The target is the ribosomal processing cysteine protease Prp from Bacillota, or possibly one domain of it.

Target sequence: MTKVEFFQDKKSNILGYIIDGHTGYDEYGKDIVCAAVSVLAQTGVISLQRNLKLENLTCVIKDGYIQVELPKKINDDDFKNAQIVLKTVLVGIESIMESYSGYITLKYREV

Starting antibody Fv, numbered sequentially along each chain: VH: QVQLVQSGAEVKKPGSSVKVSCKASGGFFRFSIISWVRQAPGQGLEWMGGIILPLRKPNYAQKFQGRVTITADESTSTAYMELSSLRSEDTAVYYCARQFIFPRRGSFWGQGTLVTVSS VL: DIQMTQSPSSLSASVGDRVTITCRASQSVESSLNWYQQKPGKAPKLLIYAASKLASGVPSRFSGSGSGTDFTLTISSLQPEDFATYYCQQTYGTPPTFGQGTKVEIK

Structure prediction before any mutation:
Amino acid sequence: MTKVEFFQDKKSNILGYIIDGHTGYDEYGKDIVCAAVSVLAQTGVISLQRNLKLENLTCVIKDGYIQVELPKKINDDDFKNAQIVLKTVLVGIESIMESYSGYITLKYREV
Amino acid sequence: QVQLVQSGAEVKKPGSSVKVSCKASGGFFRFSIISWVRQAPGQGLEWMGGIILPLRKPNYAQKFQGRVTITADESTSTAYMELSSLRSEDTAVYYCARQFIFPRRGSFWGQGTLVTVSS
Amino acid sequence: DIQMTQSPSSLSASVGDRVTITCRASQSVESSLNWYQQKPGKAPKLLIYAASKLASGVPSRFSGSGSGTDFTLTISSLQPEDFATYYCQQTYGTPPTFGQGTKVEIK
């Protein structure tokens, strides 16, 4: 089971996400879901870093784990653009879950 | 099918540099980690450094800091490792290895590149 | 750097024997430990990942156990093709260091 957690503020803006994918790699269906989630989550990180050129982005990418968090000091335009990127990743996760809900745990955490 | 093919063996003089290539096929190159590991004759495996491709972030073992440069060309799915100021102790087989962040079920290795440093 | 110490450095065994190789980390690496098999002139081959999970295509006679600092690779019934050098590697920290290797030789 791949664990997906999105961080939110009180206004439901997305501040980042963690993907922890150490569950169920021994089945063919799970490998496809893990690959889809992995590409989607990494694309979010790439877009924040390369397209928006956000500085001081917290990024951890290692075996079985992806974490990204927005910097605490961020201007309004960058924050707005980051919401588009982060919500796109969320839409992708929800779309995968429509057919593969037993393979993904999606949680939110207010920070 | 994931495959890594490295450039051929090289013979180098002390003080020169070597650049080894590692061409990947299969999988999504941008979404992986490429590591470089060497093995001197009769010795164990030694991690030299790697590159986290989604971040374009190289990292190096302290022993090689300042002498090793790891780069990648996403358009050709090729990673490179350059080792400068070569000495006889750098004679080794140099391996590239590819790891996907997910799924974790495999670690894929190139065939190895023998670099011989002799005067 | 996290140091990985393997034991023994070498061993001699017969076909059919049960072989046990250990790996100790200088600090906890949780379950982030791989085992590799290497034959002369060949690249290493992944046997075990995440301390205990069998890599694709690896025979079930190979198993891994442990967490934290102490890890074990077991070959339940040694086969002729298992004579090789075995390495552990931690993937918890950077650099992802290897043990020094254990050579398994035919008796």

All structures and binding effects here are computed predictions that would need experimental confirmation.

Q: VH Ile52 rests against target Ile61, while VH Arg104 forms a salt bridge with target Asp63, hydrogen-bonds to His22 and touches Gly64. Should VH p.Ile52Tyr + VH p.Arg104Leu go into affinity maturation?

A: No; the pair is predicted to undermine binding severely, and no reliable complex emerges. Lost polar contacts or crowding by the tyrosine could be responsible. The starting design remains the parent sequence.

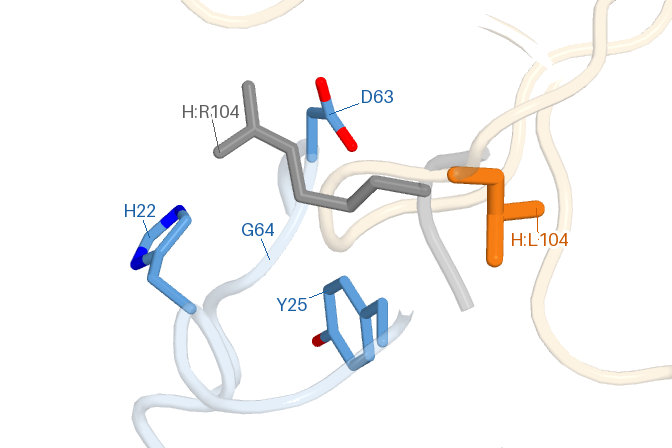
VH p.Arg104Leu is overlaid on the parent pose, with the old side chain gray, the new one orange, and target His22, Tyr25, Asp63 and Gly64 blue. Only one of the repeated predictions is pictured each time, with dashes for its possible hydrogen bonds; some don't hold up in repeat predictions, and the text doesn't count them.

Q: The backbone of VH Leu53 hydrogen-bonds to target Arg50. VH Ile101 lies against target Ile61 and Ile66 and bonds backbone to backbone with Gly64. Does VH p.Leu53Trp + VH p.Ile101Leu raise, lower or preserve binding?

A: It lowers predicted binding sharply, leaving the antibody's placement uncertain. Both side chains stay hydrophobic, so the trouble may lie in tryptophan's bulk or leucine's different branching.

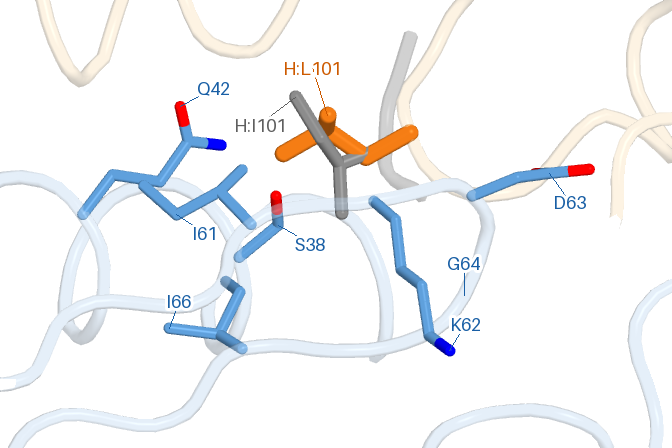
VH p.Ile101Leu is overlaid on the parent pose near target Ile61, Gly64 and Ile66.

Q: VH Arg56 touches target Arg50 despite their like charges, and VL Tyr49, in the framework, has no consistent target contact. Does VH p.Arg56His + VL p.Tyr49Lys help or hurt?

A: It hurts, according to the prediction, and yields no dependable pose. Any relief of charge repulsion seems to be outweighed, though the contacts do not show by what.

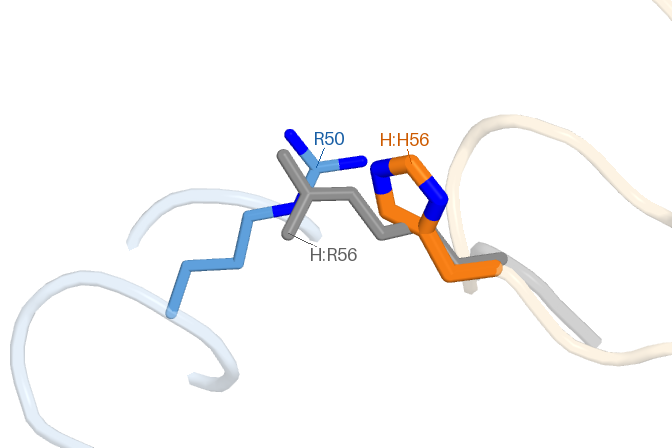
VH p.Arg56His is shown beside target Arg50.

Q: VH Leu53 and VH Pro54 both hydrogen-bond to target Arg50 through their backbones, and the proline also meets target Gln42, Ile46 and Ile61. Does VH p.Leu53Phe + VH p.Pro54Leu give stronger binding than the parent sequence?

A: No, modelled binding weakens greatly, with no convincing docked arrangement. The larger side chains may not fit where CDR-H2 approaches the target so closely.

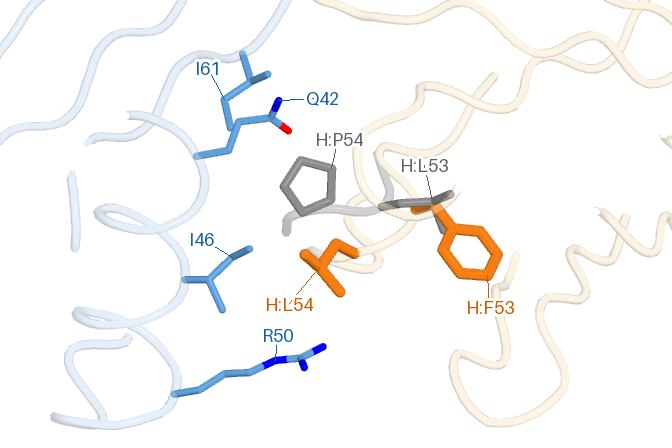
VH p.Leu53Phe + VH p.Pro54Leu appears with target Gln42, Ile46, Arg50 and Ile61.

Q: VH Ser32 grazes target Gln42, and VH Leu55 sits on target Cys59 and Ile61. Is VH p.Ser32Thr + VH p.Leu55Tyr a gain-of-affinity variant?

A: No, it greatly reduces predicted affinity, and the new contacts cannot be assigned. Tyrosine may be too large for the strand surface that leucine covers, although threonine could contribute.

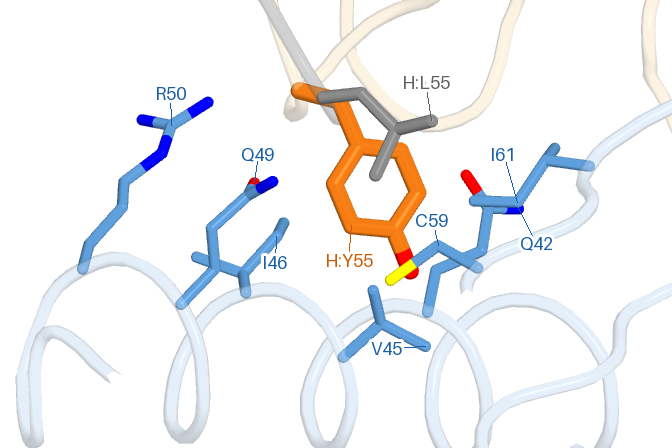
VH p.Leu55Tyr is overlaid on the parent pose near target Val45, Gln49, Cys59 and Ile61.

Q: VH Phe31 covers target Val39, Gln42 and Ile46 along a helix, while VH Leu55 contacts target Cys59 and Ile61. Does VH p.Phe31Leu + VH p.Leu55Thr belong in affinity maturation?

A: No; it is expected to undermine binding badly. No clear pose results, perhaps because both substitutions shrink side chains that bury hydrophobic surface.

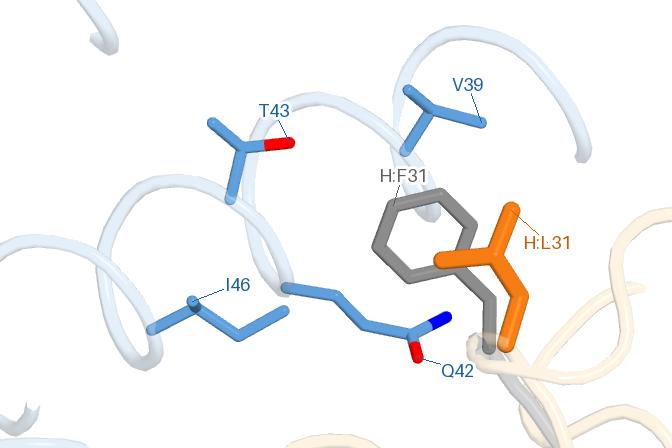
VH p.Phe31Leu is shown with target Val39, Gln42, Thr43 and Ile46.

Q: In CDR-H3, VH Gln99 hydrogen-bonds to target Asp63, and VH Phe102 nestles among target Ile19, Asp20, Gly21, Cys34, Ser38, Gly64 and Ile66. Is binding raised, lowered or preserved by VH p.Gln99Leu + VH p.Phe102Leu?

A: Predicted binding is raised, and this variant becomes the parent sequence. VH Leu99 has no lasting target contact. VH Leu102 keeps target Cys34, Ser38 and Gly64 and adds a backbone hydrogen bond to Ser38. New hydrogen bonds also join VL Lys53 to the backbone of target Gly24, and the VL Tyr92 backbone to target Lys62. Since the substituted side chains touch less, the benefit may come from a shift in how the antibody sits.

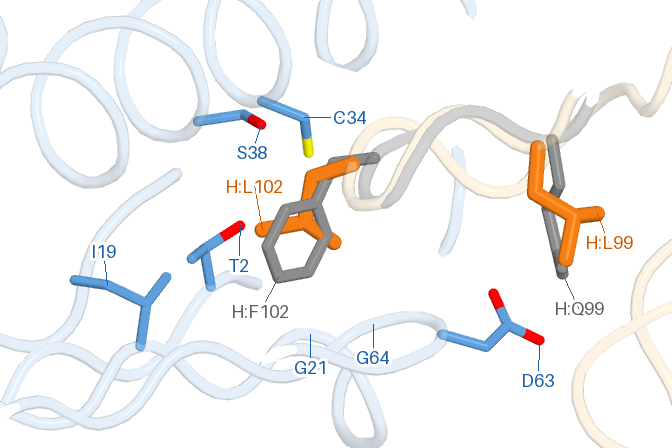
VH p.Gln99Leu + VH p.Phe102Leu appears with target Ile19, Cys34, Ser38, Asp63 and Gly64.

Q: VH Phe31 lies over target Val39, Gln42 and Ile46, and VH Ile101 engages target Ile61, Gly64 and Ile66. Does VH p.Phe31Leu + VH p.Ile101Val help or hurt?

A: It hurts computed binding greatly, and no trustworthy complex forms. This second setback involving VH Leu31 suggests that the aromatic ring matters, but neither variant tests it alone.

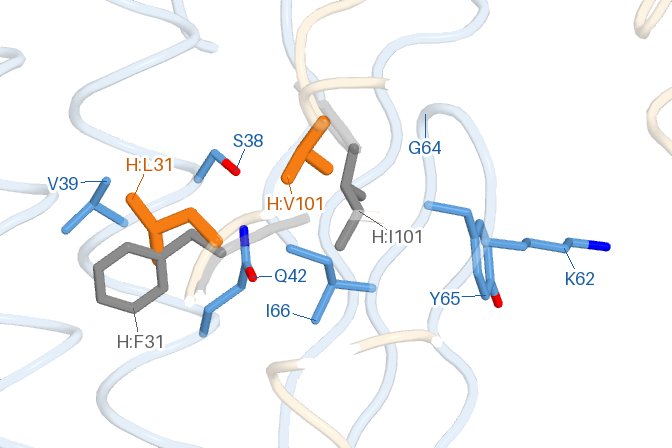
VH p.Phe31Leu + VH p.Ile101Val is overlaid on the parent pose near target Val39, Gln42, Gly64 and Ile66.

Q: VH Pro103 touches target Asp31, Cys34 and Ala35, while VH Arg104 pairs with target Asp63 and touches Gly64. Does VH p.Pro103Leu + VH p.Arg104His bring stronger binding than the parent sequence?

A: Yes, stronger binding is predicted, and both substitutions carry forward. VH Leu103 retains only target Asp31, and VH His104 just brushes target Asp63. The backbone hydrogen bond to target Ser38 passes from VH Leu102 to VH Ile101, which releases its bond to target Gly64. VH Leu102 trades target Cys34 for Val37 and Ile66. The loop may be settling into better hydrophobic packing, offsetting the lost salt bridge.

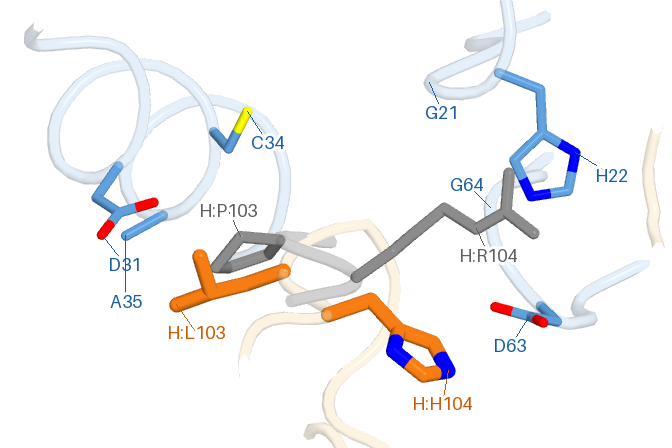
VH p.Pro103Leu + VH p.Arg104His is shown with target Asp31, Cys34, Ala35 and Asp63.

Q: VH Arg30 leans on target Ile46, near the like charge of target Arg50. VH Leu102 contacts target Ile19, Val37, Ser38, Gly64 and Ile66. Does VH p.Arg30Leu + VH p.Leu102Phe give a gain of affinity?

A: Yes, predicted affinity improves, making this the parent sequence. VH Leu30 keeps target Ile46 without the repulsive charge. The restored VH Phe102 additionally reaches target Gly21 and Tyr65, while VH Ile33 gains target Ile61 and VH Phe100 gains target Ser38. Charge relief, fuller packing or both could explain the improvement.

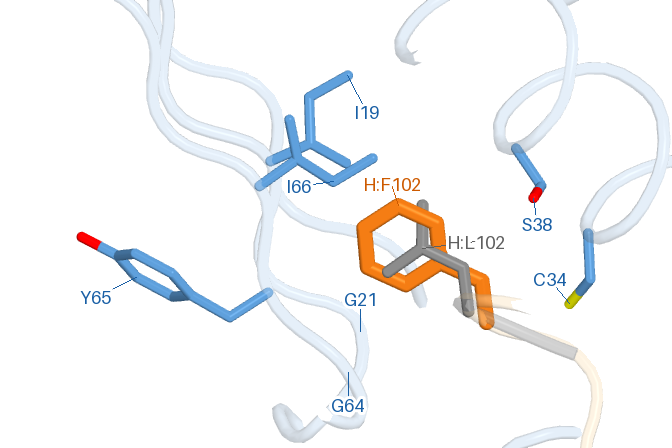
VH p.Leu102Phe appears among target Ile19, Gly21, Ser38, Tyr65 and Ile66.

Q: VH Leu53 holds target Arg50 by a backbone hydrogen bond, and VH Leu103 rests on target Asp31. Should affinity maturation take up VH p.Leu53Tyr + VH p.Leu103Lys?

A: No; modelled binding suffers heavily and the pose is unresolved, even though lysine might seem suited to aspartate. An aromatic at VH 53 again accompanies a large loss, which suggests a poor steric fit without proving it.

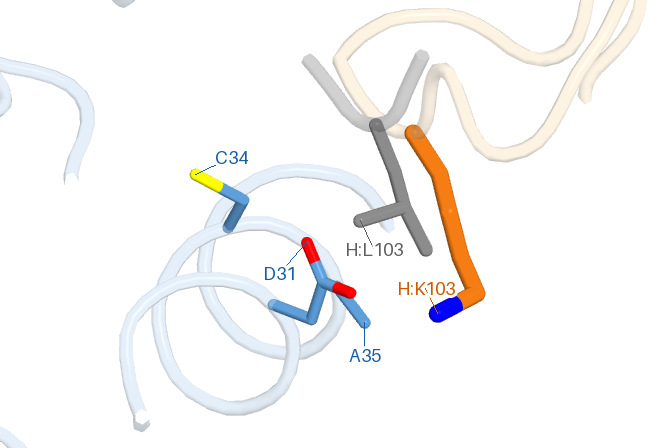
VH p.Leu103Lys is shown near target Asp31, Cys34 and Ala35.

Q: VH Pro54 contacts target Ile46, Arg50 and Ile61, and VH Phe102 fills the target pocket around Ile19, Val37 and Ile66. Does VH p.Pro54Ala + VH p.Phe102Leu raise, lower or preserve binding?

A: It roughly preserves predicted binding, so the parent sequence stays. VH Ala54 keeps target Ile46 and the backbone bond to Arg50, but both it and VH Ile33 lose target Ile61. VH Leu102 gives up target Gly21 and Tyr65, while VL Asn34 gains a hydrogen bond to target Asp63. The smaller side chains apparently retain enough of the packing.

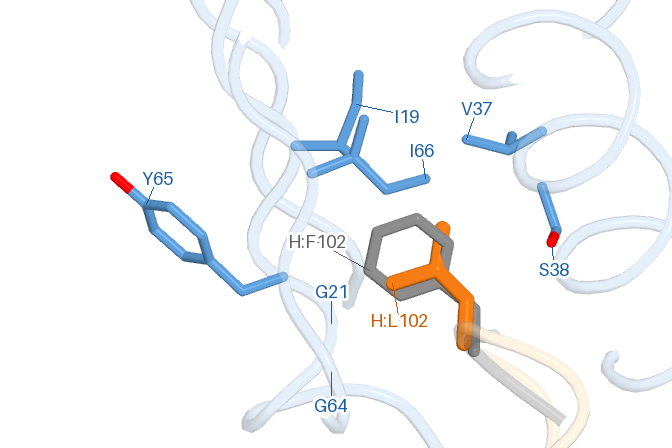
VH p.Phe102Leu appears among target Ile19, Gly21, Val37, Tyr65 and Ile66.

Q: VH Ser32 only skims target Gln42, and VL Pro96 makes no regular target contact. Does VH p.Ser32Ala + VL p.Pro96Asp help or hurt?

A: Neither, in the prediction, and the pair is not kept. VH Ala32 still skims target Gln42 and VL Asp96 finds no steady partner, so both probably contribute little directly.

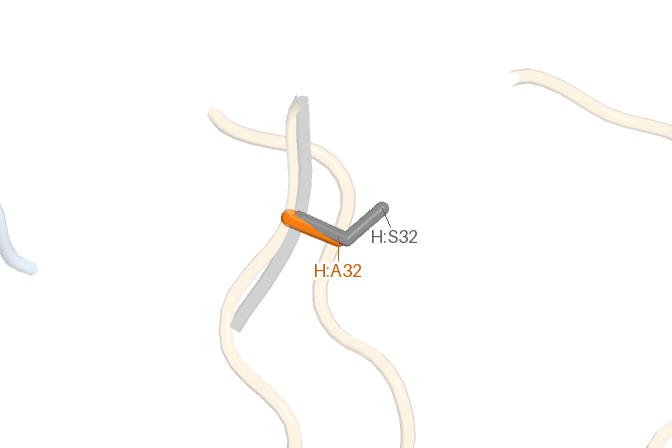
VH p.Ser32Ala is shown with no target residue close enough to draw.

Q: VH Phe102 occupies the pocket lined by target Ile19, Val37 and Ile66, and VH Arg105 forms a salt bridge with target Asp31. Does VH p.Phe102Glu + VH p.Arg105Asn bind more strongly than the parent sequence?

A: No, computed binding weakens drastically, with no credible pose. Burying a carboxylate in a largely nonpolar pocket is probably costly, and asparagine cannot replace the salt bridge.

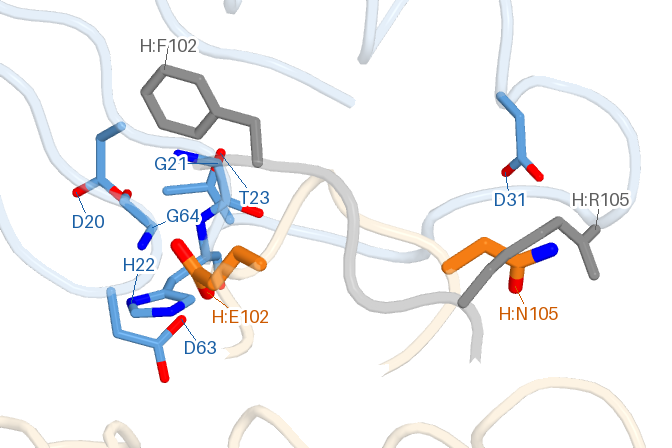
VH p.Phe102Glu + VH p.Arg105Asn is overlaid on the parent pose near target Asp20, His22, Asp31 and Asp63.

Q: VH Ile52 presses on target Ile61, and VL Asn34 scarcely reaches target Asp63. Is VH p.Ile52Val + VL p.Asn34Lys a gain-of-affinity variant?

A: No, predicted affinity is about unchanged, and the parent sequence stands. VH Val52 still meets target Ile61. VL Lys34 forms a salt bridge with target Asp63 and VL Tyr49 hydrogen-bonds to target Asp26, but VH His104 loses a hydrogen bond to target Asp63. These changes may cancel out.

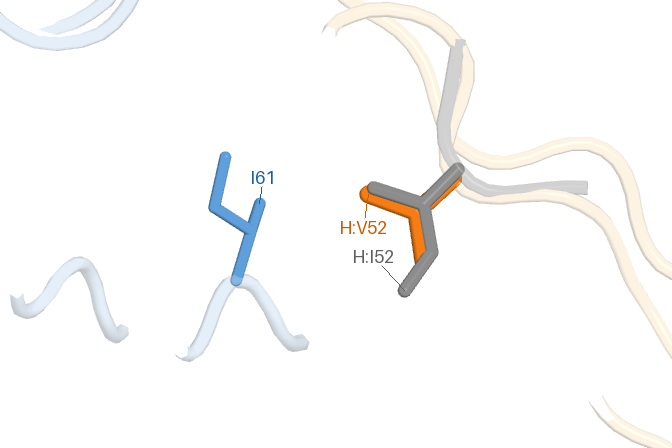
VH p.Ile52Val is shown beside target Ile61.

Q: VH Leu55 covers target Cys59 and Ile61, and the VL Tyr92 backbone hydrogen-bonds to target Lys62. Should VH p.Leu55Tyr + VL p.Tyr92Leu enter affinity maturation?

A: No; it is predicted to damage binding severely, leaving no well-defined complex. The recurring loss with VH Tyr55 points to crowding there, though the VL substitution may share the blame.

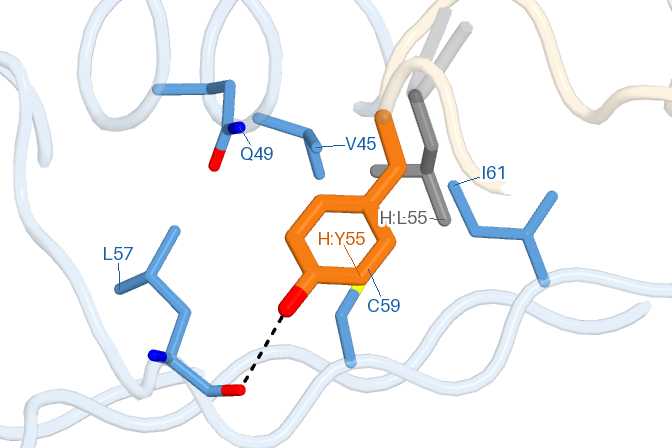
VH p.Leu55Tyr appears with target Val45, Gln49, Leu57, Cys59 and Ile61.

Q: VH Leu30 lies against target Ile46, and VH Leu103 against target Asp31. Is binding raised, lowered or preserved by VH p.Leu30His + VH p.Leu103His?

A: Predicted binding is lowered. VH His30 merely grazes target Gln42, VH His103 has no stable contact, and VH Phe100 loses target Ala35 and Ser38. The more polar histidines seem to pack less well and loosen neighbouring contacts.

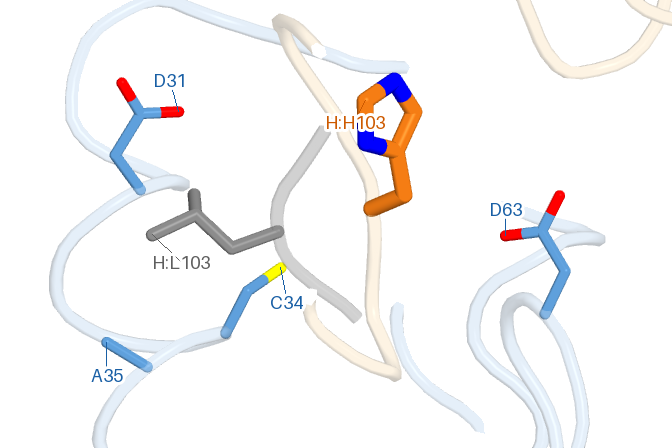
VH p.Leu103His is shown with target Asp31, Cys34, Ala35 and Asp63.

Q: Which design is best overall?

A: It carries VH p.Arg30Leu + VH p.Gln99Leu + VH p.Pro103Leu + VH p.Arg104His, with VH 102 back to phenylalanine. Its predicted binding is far better than the starting design's, and its interface is modelled with confidence.

Final sequence: VH: QVQLVQSGAEVKKPGSSVKVSCKASGGFFLFSIISWVRQAPGQGLEWMGGIILPLRKPNYAQKFQGRVTITADESTSTAYMELSSLRSEDTAVYYCARLFIFLHRGSFWGQGTLVTVSS VL: DIQMTQSPSSLSASVGDRVTITCRASQSVESSLNWYQQKPGKAPKLLIYAASKLASGVPSRFSGSGSGTDFTLTISSLQPEDFATYYCQQTYGTPPTFGQGTKVEIK

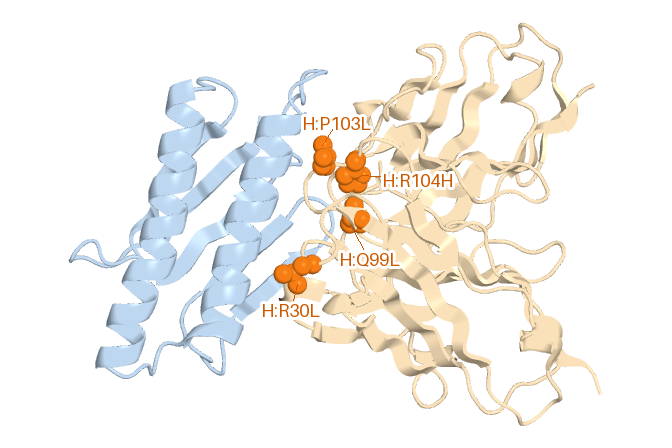
The final complex shows the target in pale blue and the antibody in pale orange, with side chains that differ from the start as orange spheres.

Q: What does this target want from a binder?

A: The predictions favor a hydrophobic core with a polar rim, although paired substitutions leave individual roles inferred. VH Phe100, Ile101 and Phe102 cover the target surface around Ser38 and Ile66, with leucine also workable at VH 102. VH Leu30 and Phe31 meet the target helix at Ile46, while compact aliphatic side chains at VH 52, 54 and 55 suit the area around target Ile61.

At the rim, VH Arg105 pairs with target Asp31, which VH Leu103 also touches. VH Glu74 and the CDR-H2 backbone hold target Arg50. Target Asp63 seems to need no salt bridge, taking hydrogen bonds from VH His104 and VL Thr91.

The predictions disfavor variants that put aromatics at VH 52, 53 or 55, enlarge VH 54, shrink VH Phe31, reshape VH Ile101, place histidines at VH 30 and 103, or combine an acidic VH 102 with the loss of VH Arg105.